# Reshaping a minibinder against a HEPN domain protein

The target was a RiboL-PSP-HEPN domain-containing protein. Its binding site was mostly helical, with hydrophobic side chains bordered by polar residues and loops.

Target sequence: MELMASLNQIELVAKEKRSIIDGPLIYRLLYLNIIIALETYLGDSFSAIVLNKRPYLERFVSHSTHLREKQISLSDIFKRAKTIETDVRGFINGISWHDLANVAKIYKQAFGLTLPDIPDTIRTGIKLRHDIVHRNGKTPEGQEQTWKKEQIATLKAAVQSFATEIELMLKALPEDADAPPKKEEF

The 69-residue starting binder: MRSRSRSASDIRILRILYRLFYRIARHFYRRANPFSDTDDPADYFAFLASSPDYRHVYELYLRVFGIRA

A model of the two together, with the target as the first chain:
């Protein structure tokens, strides 16, 4: 939902004949925004399920590489049960949602989903995101990069298709997650 | 009419561009401040302005809107 609104606004700017903005700068902004829209979608969609559906919260805590190894004393167990949603929210907000290999692991751990293969267009877009943010749009070698309208449209279409496929998978999730380990003998 | 349509078109595009920068600023702020509950754009843009990691993004914002640092 939010993703589609962001992509529609990006498309409007990409098609607008510029009268007030430096053309080379605008395409950098648009490219960065497409990738951030995908990152936001992946993080928000994950949070909405994990933090609002208890079976998926429990599954994620049980299967997450980082969370399953956390230790607590028995004296803290009831207090931790009351704060677990806040703790998990903080963890989720700290995830790098453009690290799509890790995101795929996280989606598998929480939902049992195998995400679609990552399109090369999106892989390239993530590399260019780094250049825009940290190198003012230059390569690591210092080369200027030229951004074209066609590249914006291609990335937008790839992000829309990738996110739509994930959305369908998320909507097909059962109300009960795969049985998380609930009956611990401890 | 009394207002030129070119000026109205420029304002519309500037609003969309502001929203795009707002999303960038909010995104990086939230990643750096995962427990913050602020919704104030001033906090988002102040973070963007003060972070060495995001200086080039903030400078792009200034150039697009013609704002001097």
């Amino acid at each position: 939902m939010e993703l589609m609104a962001s992509l529609n606004q990006i498309e409007l700017v990409a098609k607008e004949k510029r009268s007030i903005i430096d053309g080379p700068l605008i395409y950098r902004l648009l490219y960065l925004n497409i990738i951030i829209a995908l990152e936001t979608y992946l993080g928000d969609s994950f949070s909405a399920i994990v933090l609002n559906k208890r079976p998926y919260l429990e599954r994620f805590v049980s299967h997450s590489t980082h969370l399953r190894e956390k230790q607590i004393s028995l004296s803290d167990i009831f207090k931790r049960a009351k704060t677990i949603e806040t703790d998990v929210r903080g963890f989720i907000n700290g995830i790098s949602w453009h690290d799509l290999a890790n995101v795929a692991k996280i989606y598998k751990q929480a939902f049992g989903l195998t995400l679609p293969d990552i399109p090369d267009t999106i892989r390239t877009g993530i590399k260019l995101r780094h250049d825009i943010v940290h190198r003012n749009g230059k390569t690591p070698e210092g080369q200027e990069q030229t951004w074209k309208k066609e590249q914006i449209a291609t990335l937008k279409a790839a992000v829309q298709s990738f996110a739509t496929e994930i959305e369908l998978m998320l909507k097909a999730l059962p109300e009960d997650a795969d049985a998380p380990p609930k009956k611990e003998e401890f | 009419m009394r207002s030129r349509s070119r000026s109205a078109s420029d304002i519309r595009i500037l609003r969309i561009l502001y929203r795009l920068f707002y999303r960038i600023a909010r995104h990086f702020y939230r990643r750096a401040n995962p427990f913050s509950d602020t919704d104030d754009p001033a906090d988002y843009f102040a973070f963007l302005a003060s972070s060495p990691d995001y200086r080039h993004v903030y400078e792009l914002y200034l150039r697009v809107f013609g704002i001097r640092a």

No experiments back what follows: structures and outcomes alike were computed.

## F35L/Y54F

The first candidate changed two binder loop residues: Phe35, which lay against target Gly90, and Tyr54, against target Val133. With F35L/Y54F in place, predicted binding stayed about level. Leu35 only grazed Gly90, while Phe54 still met Val133, suggesting that the hydroxyl was dispensable.

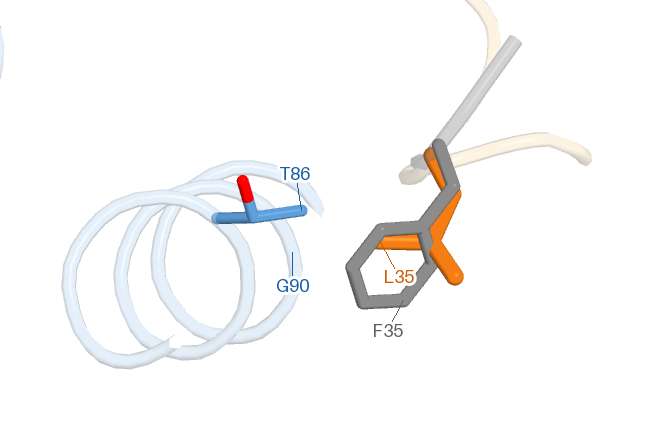
F35L near target Thr86 and Gly90, with the old side chain gray, the new one orange and target residues blue. These views use one predicted model apiece and draw its polar contacts as dashes; the discussion ignores those that don't recur across predictions.

## R12L/L20Y/P34Q

In the binder's first helix, Arg12 brushed target Leu12, and Leu20 rested on target Leu29 and Asn33. Loop residue Pro34 met target Gly90 and Asn93. With R12L/L20Y/P34Q, predicted binding weakened sharply. Tyr20 reached target Ile10 and Leu30 but left Leu29, and binder Arg23 lost its hydrogen bond to target Gln9. Gln34 preserved proline's contacts, so the bulky tyrosine seemed the likeliest cause.

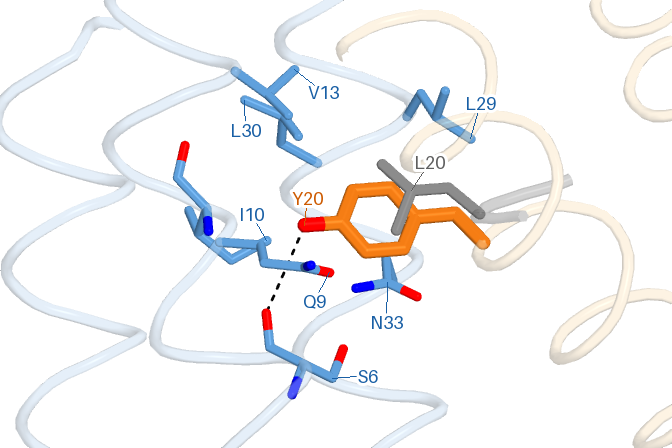
L20Y among target Ile10, Leu29, Leu30 and Asn33.

## R12M/F35W/V64A

Binder Arg12 skimmed the target, Phe35 covered target Gly90, and Val64, in the third helix, had no stable partner. The prediction for R12M/F35W/V64A was a setback. Met12 made no lasting contact, Trp35 stayed on Gly90, and Ala64 met target Ile21. Binder Arg63 left target Leu25, but the contacts offered no clear explanation.

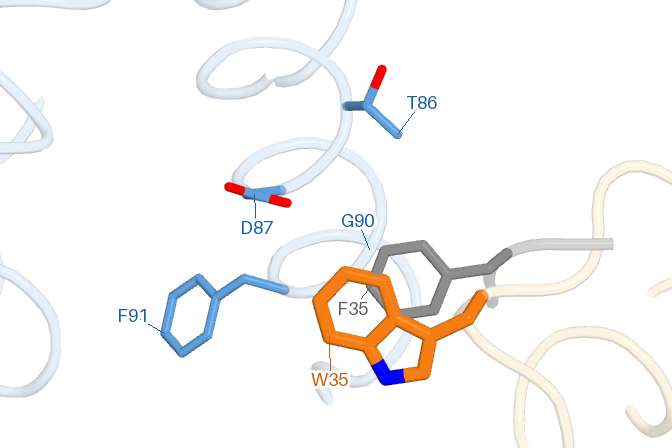
F35W beside target Thr86, Asp87, Gly90 and Phe91.

## R12H/R31Q/L60I

Alongside the peripheral Arg12, this candidate replaced binder Arg31, near the like-charged target Arg129, and Leu60, against target Leu25. Carrying R12H/R31Q/L60I, the binder was essentially unchanged in predicted binding. Ile60 still met Leu25, and Gln31 made only glancing contacts. Removing the possible repulsion brought no evident benefit.

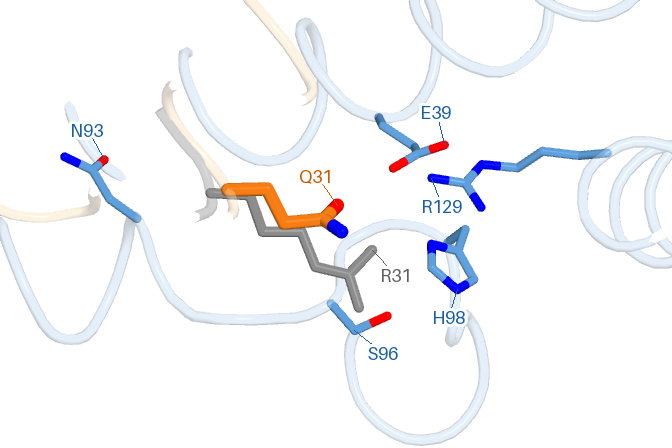
R31Q near target Glu39, Asn93 and Arg129.

## I24V/F35H/H56A

Binder Ile24 sat against target Leu32, Asn33 and Ile36, Phe35 against Gly90, and His56 against Asn136. With I24V/F35H/H56A in place, computed binding stayed roughly level. His35 touched the target only lightly, and Ala56 still reached Asn136. Val24 lost Asn33 but kept both hydrophobic partners, which may have been enough.

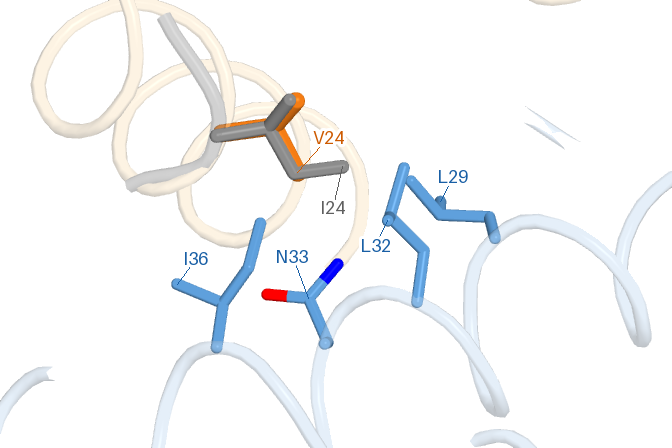
I24V facing target Leu32, Asn33 and Ile36.

## R12L/R31S

Here the substitutions fell on binder Arg12, at the edge of target Leu12, and Arg31, near target Arg129. With R12L/R31S, predicted binding held steady. Leu12 had no stable contact, and Ser31 grazed target Asn93. Apparently neither arginine contributed much, which also made R12L an unlikely cause of the earlier sharp drop.

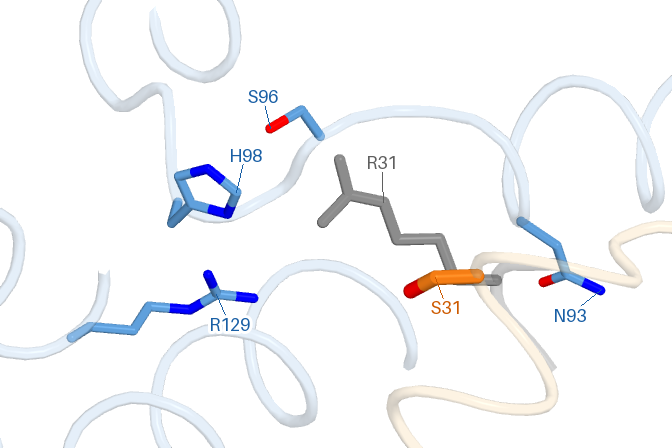
R31S near target Asn93 and Arg129.

## P34G/R63E/V64I

Binder Pro34 met target Gly90 and Asn93, Arg63 leaned on target Leu25, and Val64 lacked a regular partner. In summary, P34G/R63E/V64I was predicted to be neutral. Glu63 stayed on Leu25, and the larger Ile64 reached target Leu25, Ile26 and Leu29. Gly34 nearly lost contact, so gains and losses may have cancelled.

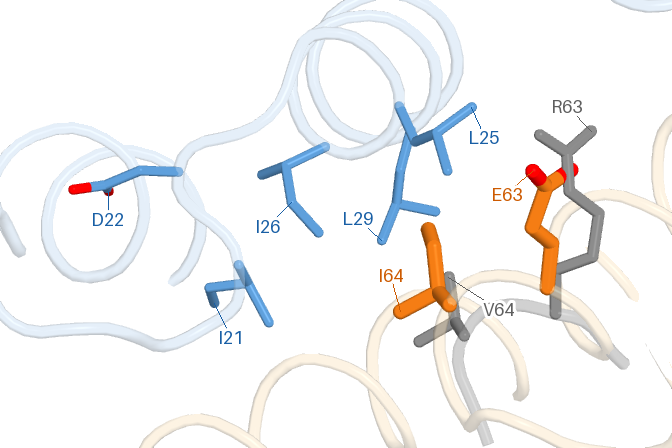
V64I and R63E near target Asp22, Leu25, Ile26 and Leu29.

## L17N/L20Q

Both leucines lay on the binder's first helix, Leu17 against target Val13 and Ile21, and Leu20 against Leu29 and Asn33. Carrying L17N/L20Q, the binder was severely impaired in predicted binding relative to the best design so far, still the starting sequence. Asn17 hardly reached Val13, and Gln20 added a hydrogen bond to Asn33 but lost Leu29. Polar amides are costly to bury, and probably could not replace leucine on this hydrophobic surface.

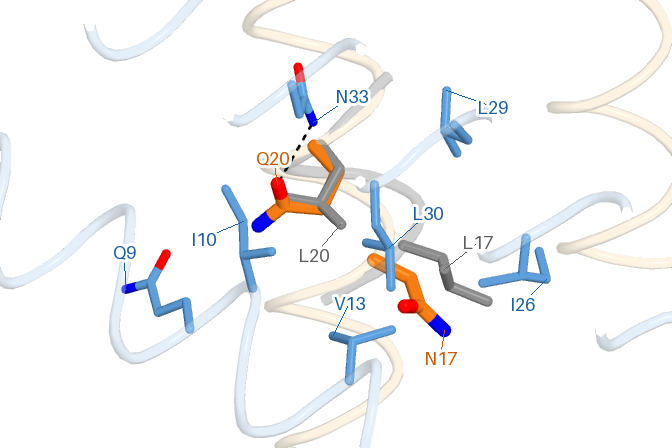
L20Q and L17N near target Val13, Leu29 and Asn33.

## L20A/R23E/P34N

Binder Leu20 covered target Leu29 and Asn33, Arg23 hydrogen-bonded to target Ser6 and Gln9, and Pro34 met Gly90 and Asn93. With L20A/R23E/P34N in place, predicted binding fell. Ala20 retained only Asn33, Glu23 lost arginine's hydrogen bonds, and Asn34 disengaged. Any could have contributed, though losing Leu29 was again a feature of an unfavorable change at position 20.

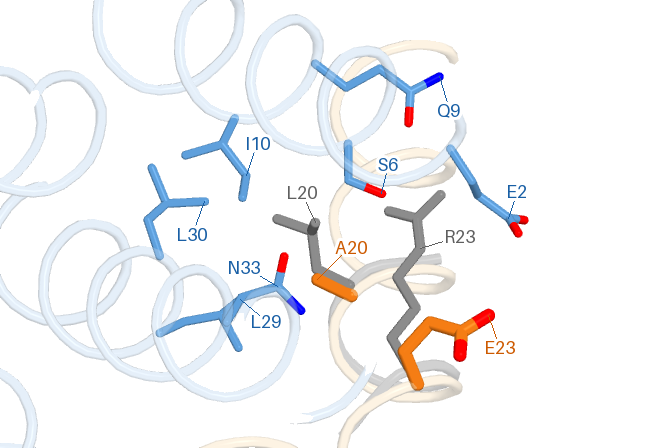
L20A and R23E near target Ser6, Gln9, Leu29 and Asn33.

## I16L/R23E

Binder Ile16 lay against target Gln9, Leu12 and Val13, while Arg23 bonded to Ser6 and Gln9. With I16L/R23E, modelled binding held about steady. Leu16 kept Gln9 and Val13, and Glu23 merely brushed target Asn33 and Ile36. Arginine's hydrogen bonds thus looked expendable here, shifting suspicion for the previous setback toward L20A or P34N.

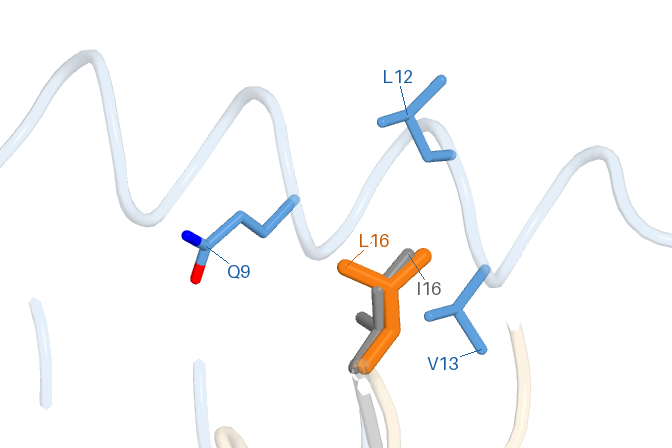
I16L beside target Gln9, Leu12 and Val13.

## I16F/F28T/P34G

Binder Ile16 spanned target Gln9, Leu12 and Val13, Phe28 lay against target Ile36, Arg129 and Val133, and Pro34 met Gly90 and Asn93. The prediction for I16F/F28T/P34G was a large setback. Phe16 retained only Val13, Thr28 lost steady contact, and Gly34 grazed Asn93. Since P34G had been tolerated in another combination, added bulk at 16 or the missing ring at 28 was the likelier cause.

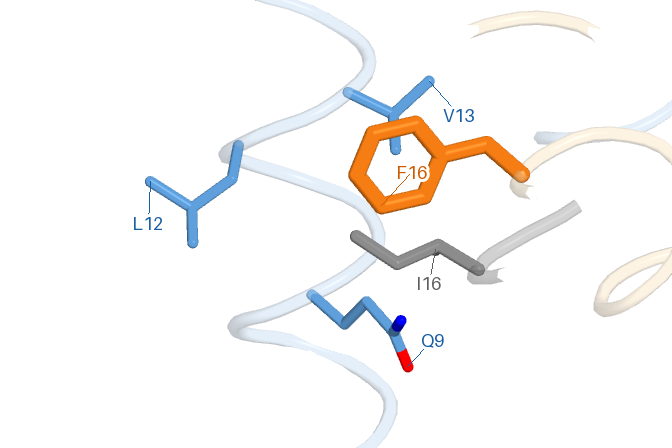
I16F beside target Gln9, Leu12 and Val13.

## R19Q/H56N

Binder Arg19, in the first helix, brushed target Gln9, and His56, in the third, rested on target Asn136. Carrying R19Q/H56N, the binder improved in predicted binding and became the best design so far. Gln19 had no stable partner, Asn56 stayed on Asn136, and binder Leu20 lost its backbone hydrogen bond to target Asn33. These contacts did not explain the gain. Both substitutions were carried forward.

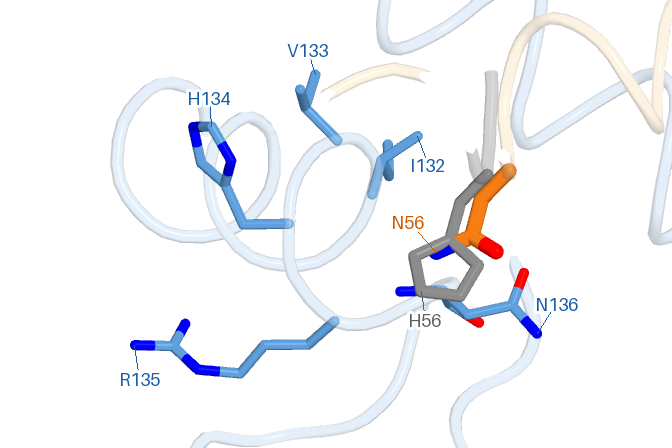
H56N near target Val133, His134, Arg135 and Asn136.

## D10E/R23H/P34N

In this new background, binder Asp10 formed a salt bridge with target Arg18 and touched Ile20. Binder Arg23 bonded to target Ser6 and Gln9, and Pro34 held Asn93. With D10E/R23H/P34N in place, predicted binding fell. Glu10 lost the salt bridge, His23 lost the hydrogen bonds, and Asn34 moved to target Arg89. The bridge from binder Arg26 to target Glu2 also vanished, so accumulated polar losses may have been responsible.

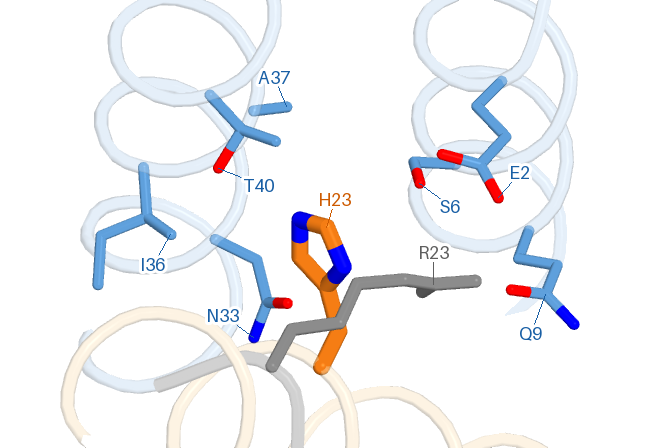
R23H near target Ser6, Gln9, Asn33 and Ile36.

## R23K/P34E/N56Q

Binder Arg23 engaged target Ser6 and Gln9, Pro34 made a backbone hydrogen bond to Asn93, and Asn56 rested on Asn136. With R23K/P34E/N56Q, predicted binding weakened. Lys23 kept the hydrogen bonds, and Gln56 added one to the Asn136 backbone. However, Glu34 lost its bond to Asn93, binder Arg26 again left target Glu2, and binder Phe28 left target Val133. Those losses may have outweighed the new bond.

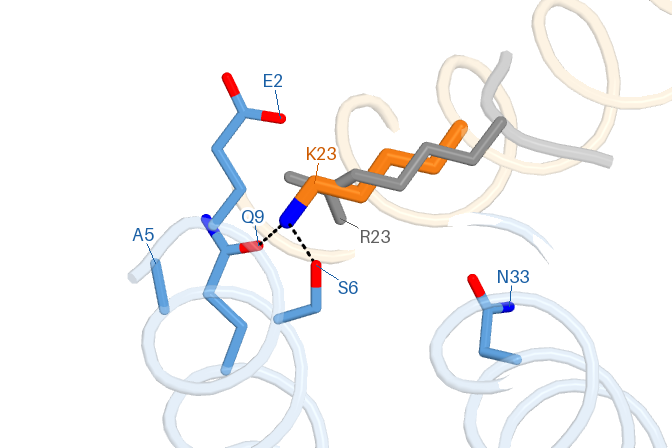
R23K near target Glu2, Ser6 and Gln9.

## I13Y/L14R/V64I

Binder Ile13 touched target Glu16, while Leu14 and Val64 had little contact, the latter just grazing target Ile26. In summary, I13Y/L14R/V64I was a predicted improvement, and all three substitutions were kept. Tyr13 spread across target Val13, Glu16 and Arg18 and hydrogen-bonded to Ser19, as suits a ring with a polar tip. Arg14 had no steady partner, and Ile64 again reached Leu25, Ile26 and Leu29. Broader packing probably helped, although no substitution was tested alone.

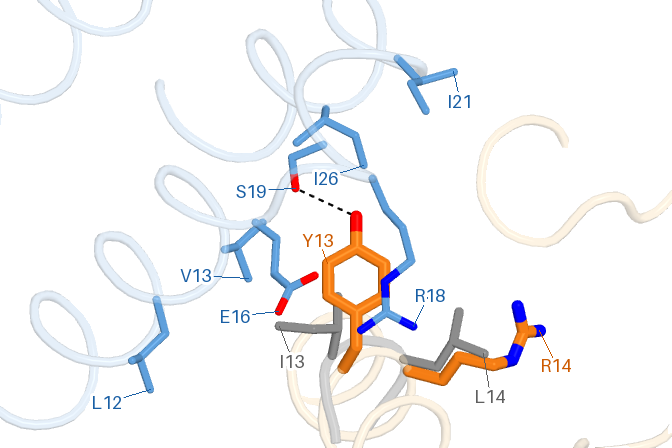
I13Y and L14R near target Val13, Glu16, Arg18 and Ser19.

## What this target wants from a binder

The best design overall carried I13Y/L14R/R19Q/H56N/V64I and was predicted to bind better than the start, with a confidently modelled interface.

Final sequence: MRSRSRSASDIRYRRILYQLFYRIARHFYRRANPFSDTDDPADYFAFLASSPDYRNVYELYLRIFGIRA

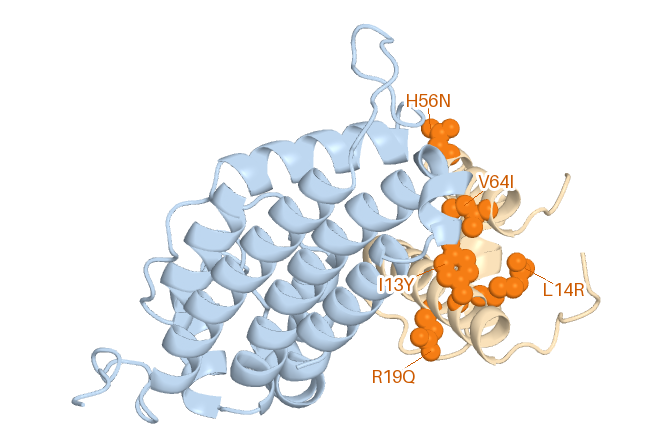
The final complex, with the target pale blue, the binder pale orange and substituted side chains as orange spheres.

The predictions favored aliphatic side chains at binder positions 16, 17, 20 and 24, along target Val13, Leu29, Leu32 and Ile36, with Phe28 against Ile36 and Arg129. Binder Leu60 and Ile64 covered the patch around target Leu25. At the polar margins, the favored design placed Tyr13 by target Ser19, Asp10 by Arg18, Arg26 by Glu2, Pro34 by Asn93 and Asn56 by Asn136. Binder positions 12 and 31 appeared tolerant.

Because substitutions came in groups, the warnings remain inferences. The predictions argued against polar replacements for binder Leu17 and Leu20, a much larger or smaller residue at 20, an aromatic at 16, and shrinking Phe28. Every candidate with a polar residue at 34 also fared worse. Above all, they favored keeping the hydrophobic surface covered, even when a replacement offered an extra hydrogen bond.